# Editing a minibinder against an Azospirillum TNase-like protein

Our target was a TNase-like domain-containing protein from Azospirillum.

Target sequence: MSRRMNLPSAALRGFHLIALAAMMMPLAGHATLAAEISVIAGDRIEVEGRDIHLWGVRAPEADALCYGNGQGEPCARVSHRLLEALIGKDEVICIVKDSGPDKPVSAQCSVDGADLGNLMITSGWATDDRAESAGFYELQEQAARTERVGMWKYR

Starting binder sequence: MDFDFLFTFKNAIRFAIFLVKQALRDAGLYPPKPGNEEKINKHIKRIWDEFKKSSIPIFKELLASFDSAEEFLEFVKEELKEEL

Predicted complex (target, then binder):
């Protein structure tokens, strides 16, 4: 039942105007702004100087184009922008899945309790890297393809 | 599958704002400028209509977060103003 959530005007606008007072804990999220997180691509982030590949996630190819009105841009840039938006200023929690002396750390990362790989692939802005994941995200990718969301809109 | 992979309200909202911004970029309407409000509103309403057609869980979560297209439109317009 979505009645309370379907009135986001009071709750969400109150969040902009009033809820800040109710959310002012001593451990407020302002401290998390000190963590250095850079989004490198739709499948890569840098956390405190460490290059991390999102396990099982493959960003669009660099030369793939996503058009709207003939003024589109590389799909990879759009994918990168989505990952930035999903992370925002929140903490990213990563669990290493694979690492080695000669390769980037591969980790499953989450923000606000949600798996970034799932969000990127179900939105249609990344694909399942089957060689790495053994198909872990294949159902999400298939759903995005079938409904032609994200980059699948242009293919 | 429809699709019990976890989504939070925060994630869904961030995705909604992203979708609108991307649609506006594709149309040459981003960042928002005075005089383009009617065109921008049409794109936001179109995206709401696309939510109604989708069975993908994050779009269903977005649809369930608002009582109406007008409520969604008002929310998105406020978020876009905060960027500029």
């Amino acid at each position: 039942m979505s009645r309370r959530m379907n009135l986001p005007s009071a709750a969400l606008r109150g969040f902009h105007l009033i809820a800040l007072a109710a959310m002012m804990m001593p451990l407020a999220g302002h401290a998390t702004l000190a963590a250095e997180i850079s989004v490198i691509a739709g499948d890569r982030i840098e956390v405190e100087g460490r290059d991390i590949h999102l396990w099982g996630v493959r960003a669009p190819e660099a030369d793939a184009l996503c058009y709207g009105n003939g003024q589109g841009e590389p799909c990879a840039r759009v994918s990168h922008r989505l990952l930035e938006a999903l992370i925002g200023k929140d903490e990213v929690i990563c669990i290493v899945k694979d690492s080695g002396p000669d390769k980037p750390v591969s980790a499953q990362c989450s923000v606000d309790g949600a798996d970034l790989g799932n969000l990127m692939i179900t939105s249609g802005w990344a694909t399942d890297d089957r060689a790495e994941s053994a198909g872990f995200y294949e159902l999400q990718e298939q759903a995005a393809r079938t409904e032609r969301v994200g980059m699948w809109k242009y293919r | 599958m429809d699709f019990d992979f976890l989504f939070t309200f925060k994630n869904a909202i961030r995705f909604a704002i992203f979708l609108v911004k991307q649609a506006l970029r594709d149309a040459g309407l981003y960042p928002p400028k005075p005089g383009n409000e009617e065109k921008i509103n049409k794109h936001i309403k179109r995206i709401w209509d696309e939510f109604k057609k989708s069975s993908i869980p994050i779009f269903k979560e977005l649809l369930a977060s608002f009582d109406s297209a007008e409520e969604f439109l008002e929310f998105v317009k406020e978020e876009l103003k905060e960027e500029l």

Every structure here was computed, and so was every verdict on whether an edit strengthened, weakened or preserved binding; nothing was measured.

## Helix 4 and the charged side chains of helix 1

Let's begin with E71P, in the binder's helix 4, where the glutamate only brushed target P8. My read on the prediction: a large loss in affinity against the reference, the best design so far, which at this point was the starting binder. The proline made no lasting contact, and binder F59 came away from target V149. Proline lacks the backbone hydrogen that a helix uses for bonding, so I suspect a disturbance of the binder's own fold.

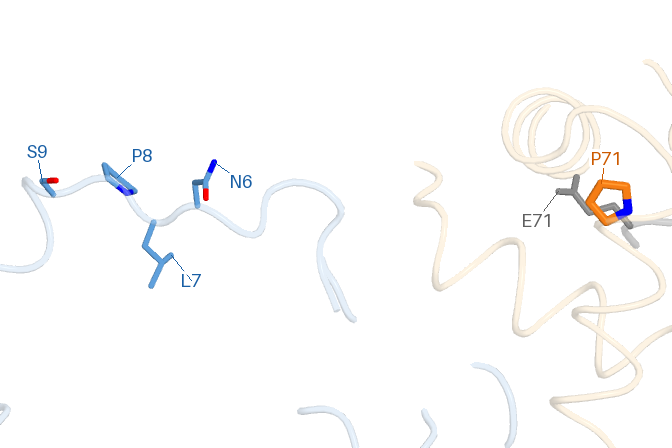
E71P near target N6, L7, P8 and S9, with the old side chain in gray, the new one in orange and the target's residues in blue. Throughout, dashed lines are the polar contacts of just the one model drawn; the description keeps to bonds found in a majority of the models.

Round two was K10Y, in helix 1. That lysine formed a salt bridge with target D90 and rested against target D112. Set against the reference, the variant's predicted affinity came out far behind. The tyrosine still leaned on D90, but the binder moved, and its F5 lost target D115 and N118. A neutral ring cannot pair with an aspartate as lysine does, which probably mattered beside such an acidic patch.

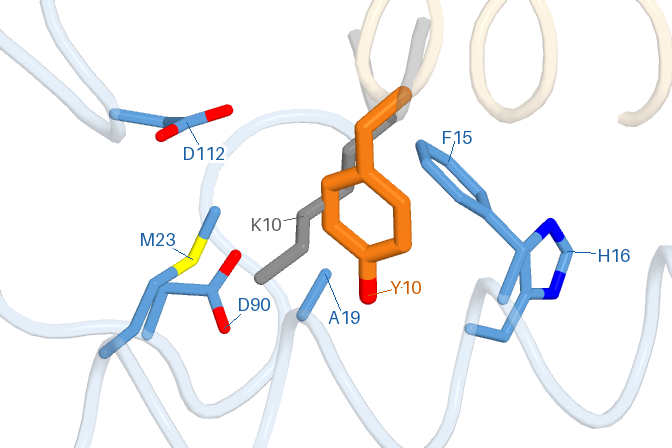
K10Y, with target residues including D90 and D112.

Farther along helix 1 came R25I. The arginine lay against target R81, putting positive charge next to positive charge. In the model, the edit rendered the binder less sticky toward the target. The isoleucine merely grazed target N69, and the binder settled differently. Arginines can stack despite their charge, so the contact may have been worth more than the repulsion cost.

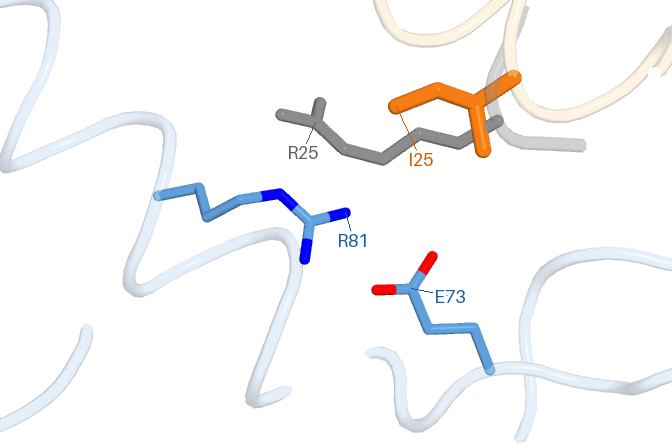
R25I, with target E73 and R81.

## Around the binder's phenylalanines

Round four combined F5L+N11Y. Binder F5, on strand 1, nestled among target D115, N118, F136, Y137 and Q140, while binder N11, in helix 1, touched target L119. Predicted affinity after these edits was reduced. The leucine held on to nothing. The tyrosine hydrogen-bonded to target D90 and the backbone of V111, but the binder shifted, and its F7 and T8 lost their respective links to L119 and D112. Either edit could have been responsible.

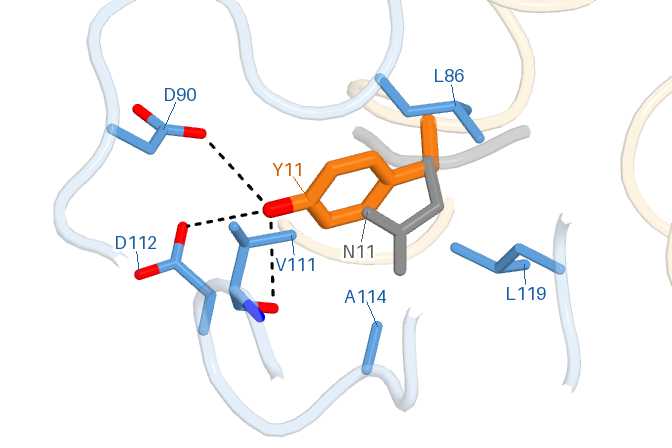
N11Y, with target L86, D90, V111, D112, A114 and L119.

Next came F18Y+D67H. Binder F18 sat in helix 1 against target V78, R81 and L82; binder D67 was in a loop with no regular partner. Here I read the prediction as a steep loss in affinity. The complex could not be placed with confidence, so there were no new contacts to trust. Perhaps a hydroxyl was unwelcome on that largely hydrophobic surface, but the histidine could also have contributed.

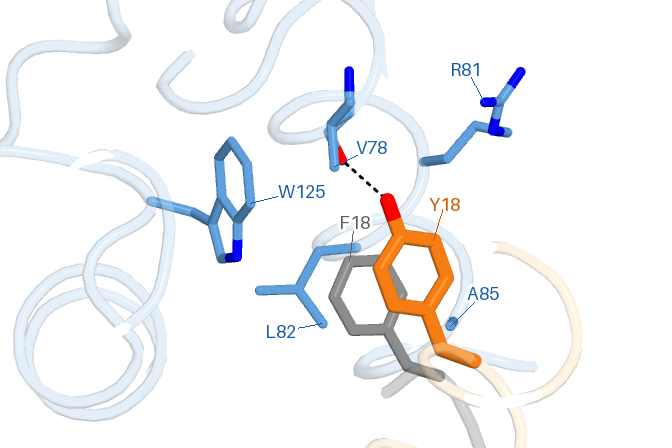
F18Y, with target V78, R81, L82, A85 and W125.

Round six tried F5P alone, replacing the ring that lay by target F136 and Y137. Its computed affinity fell behind that of the reference. The proline only skimmed target G113, and binder M1 lost target L139. Like the earlier leucine, it failed to occupy the ring's site, suggesting that a broad aromatic side chain suited that spot. Proline may also have strained the strand.

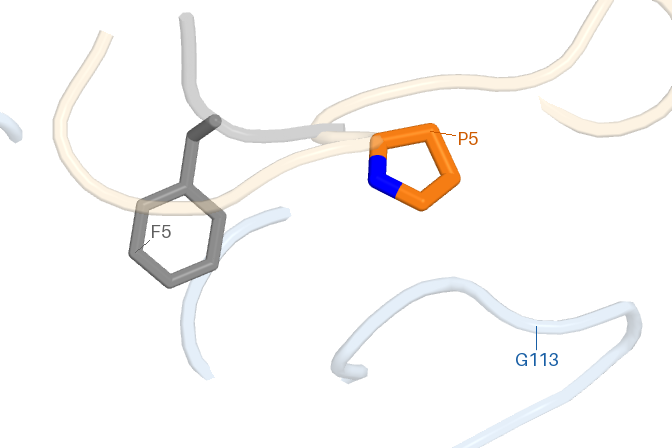
F5P near target G113, with the old binder laid onto the new pose.

Then we had F9E+F18V, both in helix 1. Binder F9 had no consistent contact with the target, while F18 covered target V78, R81 and L82. The pair left the modelled binder less sticky. The binder moved, the glutamate just reached target R4, and the valine kept only L82. Lost coverage is a plausible cause, though the new charge at position 9 might have unsettled the binder too.

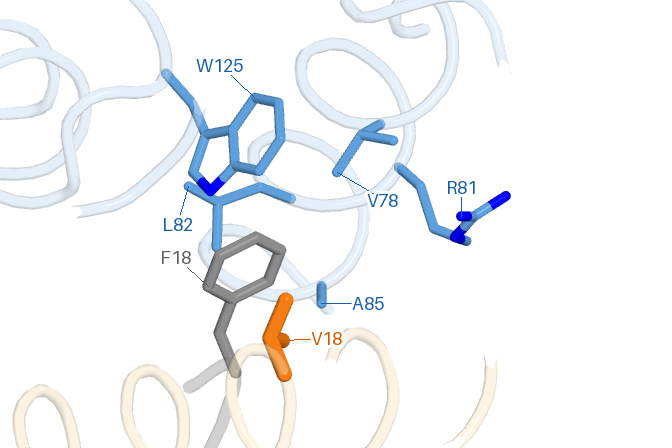
F18V, with target V78, R81, L82, A85 and W125.

Round eight was F59V, in helix 3, where the ring rested on target V149. Affinity after this edit was predicted to drop. The valine no longer engaged the target, the binder shifted, and its S54 and S55 lost hydrogen bonds to target E147. I infer that the large ring helped hold the neighboring binder loop in place.

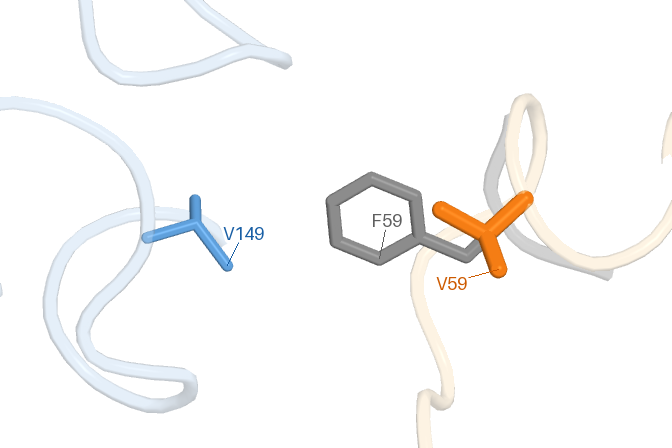
F59V, with target V149.

Round nine paired L6F+F18Y. Binder L6, on strand 1, lightly touched target G113 and A114, and F18 had its usual seat on V78, R81 and L82. My reading of the model was a large loss in affinity. Once again, no reliable arrangement of the complex emerged. Seeing this in both F18Y variants made the tyrosine the natural suspect, although it was never tested alone.

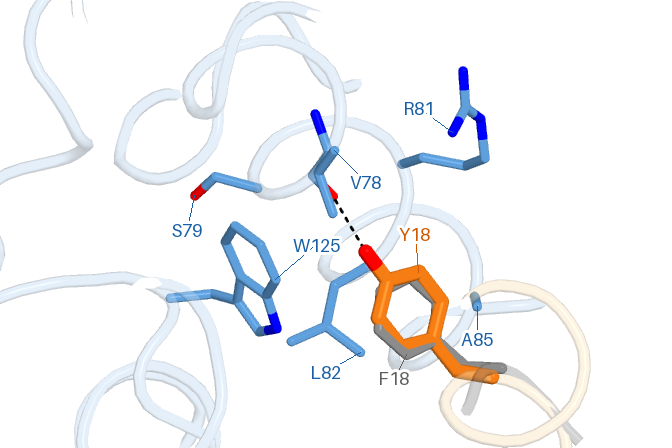
F18Y, with target V78, S79, R81, L82, A85 and W125.

## Helix 4 and the face around target R81

Back in helix 4, round ten made E74L, at a glutamate with no settled partner on the target. Beside the reference, its predicted affinity came out about even. The leucine found no partner either. Apparently this position lay far enough from the interface to tolerate swapping a charge for a hydrocarbon.

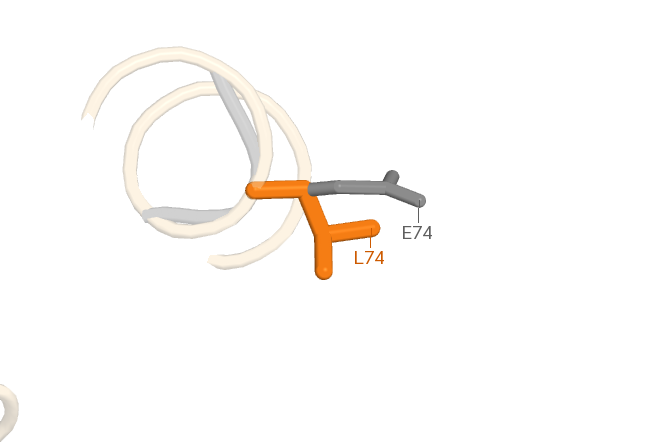
E74L, with the old binder laid onto the new pose and no target residue close enough to draw.

Round eleven brought Q22S+F59L. Binder Q22, in helix 1, lay against target V78 and hydrogen-bonded to R81, while binder F59 met target V149. These edits made the binder less sticky in the prediction. The serine hardly reached target Y67, the leucine had no stable contact, and binder F5 lost D115 and N118 as the complex rearranged. Both replacements were smaller and probably fell short of their old partners, but I can't divide the blame.

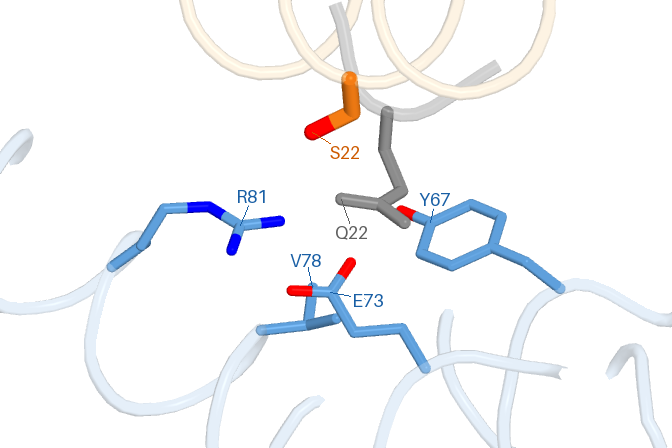
Q22S, with target Y67, E73, V78 and R81.

Round twelve was Q22E+G28N. The glutamine, again, touched target V78 and R81, and binder G28, in a loop, brushed target Q71. Predicted affinity after the pair was improved, and this variant became the reference, carrying both edits forward. In a shifted pose, the glutamate kept V78, formed a salt bridge with R81 and hydrogen-bonded to target Y67, which binder D26 now touched too. Keeping glutamine's reach while adding a charge opposite to R81 plausibly outweighed the nearby negative charge of target E73. The asparagine made no lasting contact, but neither edit was isolated, so the credit stays with the pair.

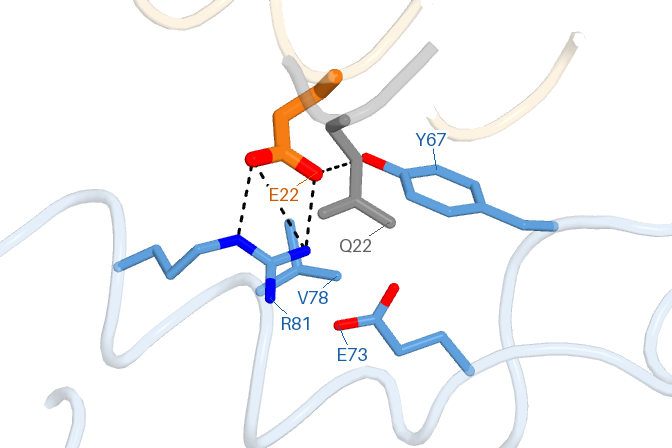
Q22E, with target Y67, E73, V78 and R81.

Then came F18I alone. In the new reference, the binder's ring contacted target W125 as well as V78, R81 and L82. I took from this prediction a large loss in affinity. The isoleucine kept L82 but otherwise lay toward A85 and L86, and the binder moved, loosening its T8 and K10 from target D112. Being hydrophobic was evidently not enough. Together with the valine and tyrosine variants, this suggested a site suited to a flat ring with no polar tip.

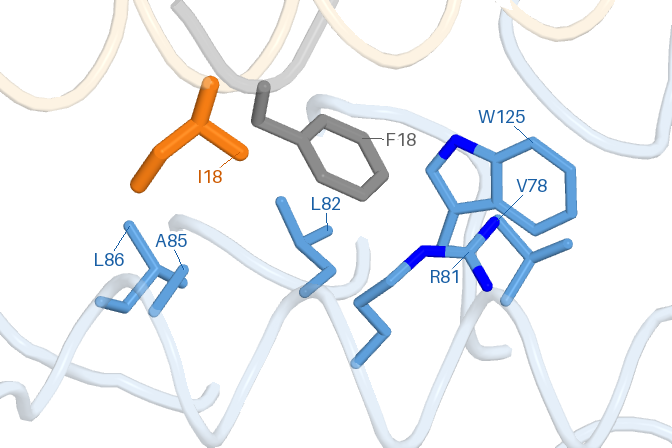
F18I, with target V78, R81, L82, A85, L86 and W125.

Round fourteen joined K10F+E71Q. Binder K10 had its salt bridge to target D90 and its contact with D112; binder E71 had no steady partner. The variant's computed affinity trailed the reference. Neither new side chain engaged the target, and binder F5 slipped from N118 and Q140. This fitted the earlier hint from K10Y that position 10 favored a positive charge, though the glutamine's share was unknown.

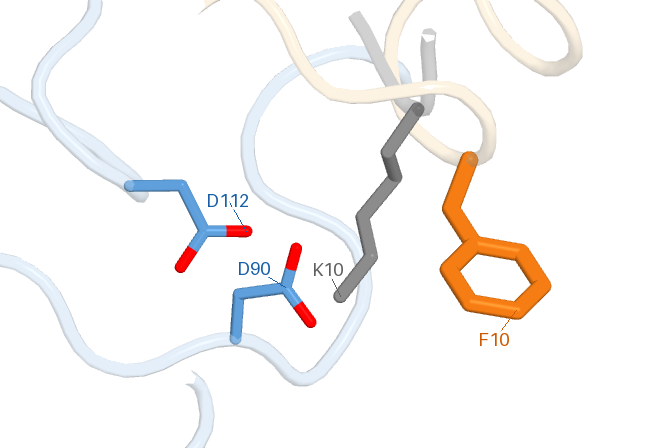
K10F, with target D90 and D112.

Round fifteen reversed a charge in helix 4 with E79K, where the glutamate made no persistent contact with the target. The modelled binder ended up about as sticky as before. The lysine also stayed unengaged, so the sign of this charge seemed to matter little.

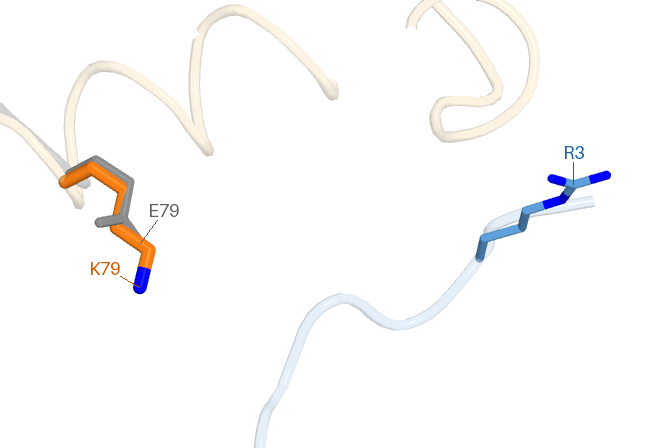
E79K, with target R3.

## The target's D112 loop and E147 helix

Round sixteen was N11T. In the reference, this helix 1 asparagine made only glancing contact with target L86, V111, D112, A114 and L119. Affinity after the edit was predicted to rise, and the variant became the reference, adding N11T to Q22E+G28N. The binder adjusted its position, and the threonine settled against A114 and L119. Its methyl group probably suited those nonpolar neighbors better than an amide did, without the bulk of the tyrosine tried earlier.

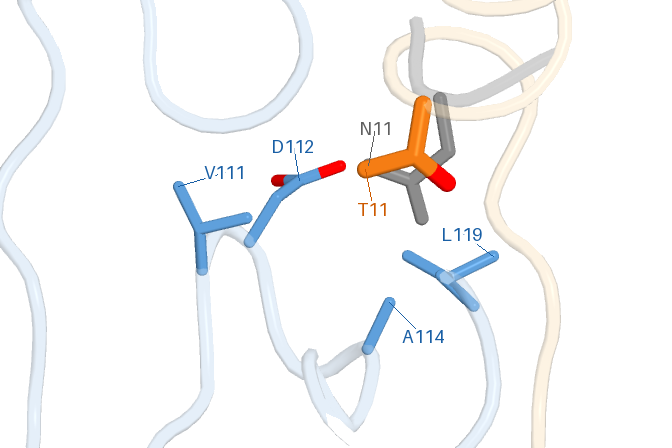
N11T, with target V111, D112, A114 and L119.

Next was T8P+E61G. Binder T8, in the loop before helix 1, lay against target D112 and hydrogen-bonded to it; binder E61, in helix 3, had no regular contact. My read on the computed result was a loss in affinity. The binder shifted, with the proline resting on target A114 and the glycine making no firm contact. Proline could not donate the hydrogen bond, and glycine tends to loosen helices, so either might explain it.

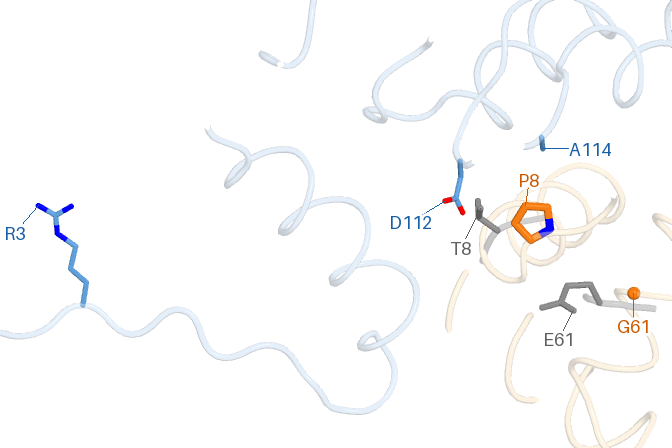
T8P+E61G, with target R3, D112 and A114.

Round eighteen tried F5T+I56V. Binder F5 occupied its site by target F136 and Y137, and binder I56, in a loop, lay against target A143, E147 and V149. Measured against the reference only by prediction, the variant came out behind. The threonine lost the ring's contacts, the valine lost A143, and in the altered pose binder S54 and S55 gave up hydrogen bonds to E147. Position 5 had now lost its site with every replacement, which pointed toward F5T, but the shorter valine may have added to the cost.

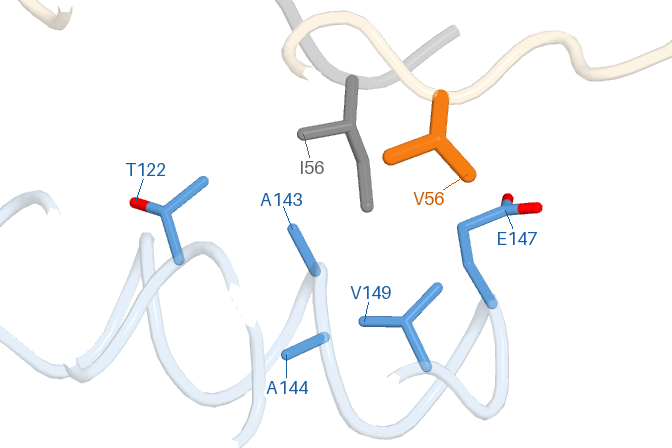
I56V, with target T122, A143, A144, E147 and V149.

## The interface as a whole

The best design overall came from round sixteen and carried N11T+Q22E+G28N. It was predicted to bind better than the starting binder, with a confidently modelled interface.

Final binder sequence: MDFDFLFTFKTAIRFAIFLVKEALRDANLYPPKPGNEEKINKHIKRIWDEFKKSSIPIFKELLASFDSAEEFLEFVKEELKEEL

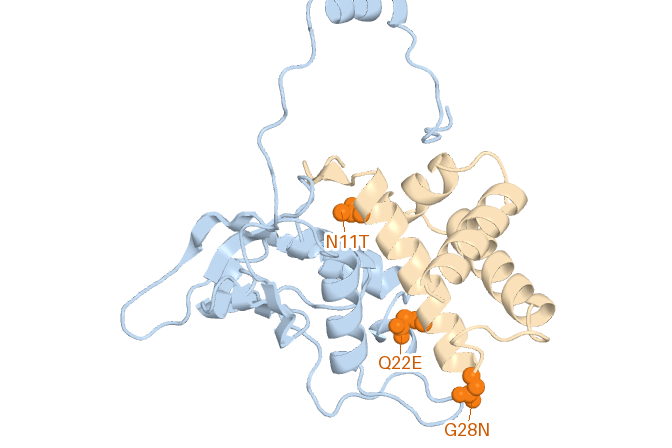
The whole final complex, with the target in pale blue, the binder in pale orange and the side chains that differ from the start as orange spheres.

So what did this target want? The predictions favored phenylalanine at binder position 18, against target V78, R81, L82 and W125; at position 5, by F136 and Y137; and at position 59, on V149. Binder F7, F15 and R14 also lined the interface, though they were never edited.

Around those rings, the predictions favored a positive side chain at position 10 for target D90, and a compact threonine at 11 for A114 and L119. They favored keeping R25 and, on the evidence of paired edits, a hydrogen-bond donor at 8 for D112 and a glutamate at 22 for R81 and Y67. The binder loop of S54, S55 and I56 held target E147, a grip that loosened in some weaker variants.

The predictions argued against shrinking the contacting phenylalanines, replacing K10 with a ring, putting proline into helix 4 and, less certainly, adding a hydroxyl to F18. Binder positions 74 and 79 tolerated the edits tried there, with no clear gain in predicted affinity.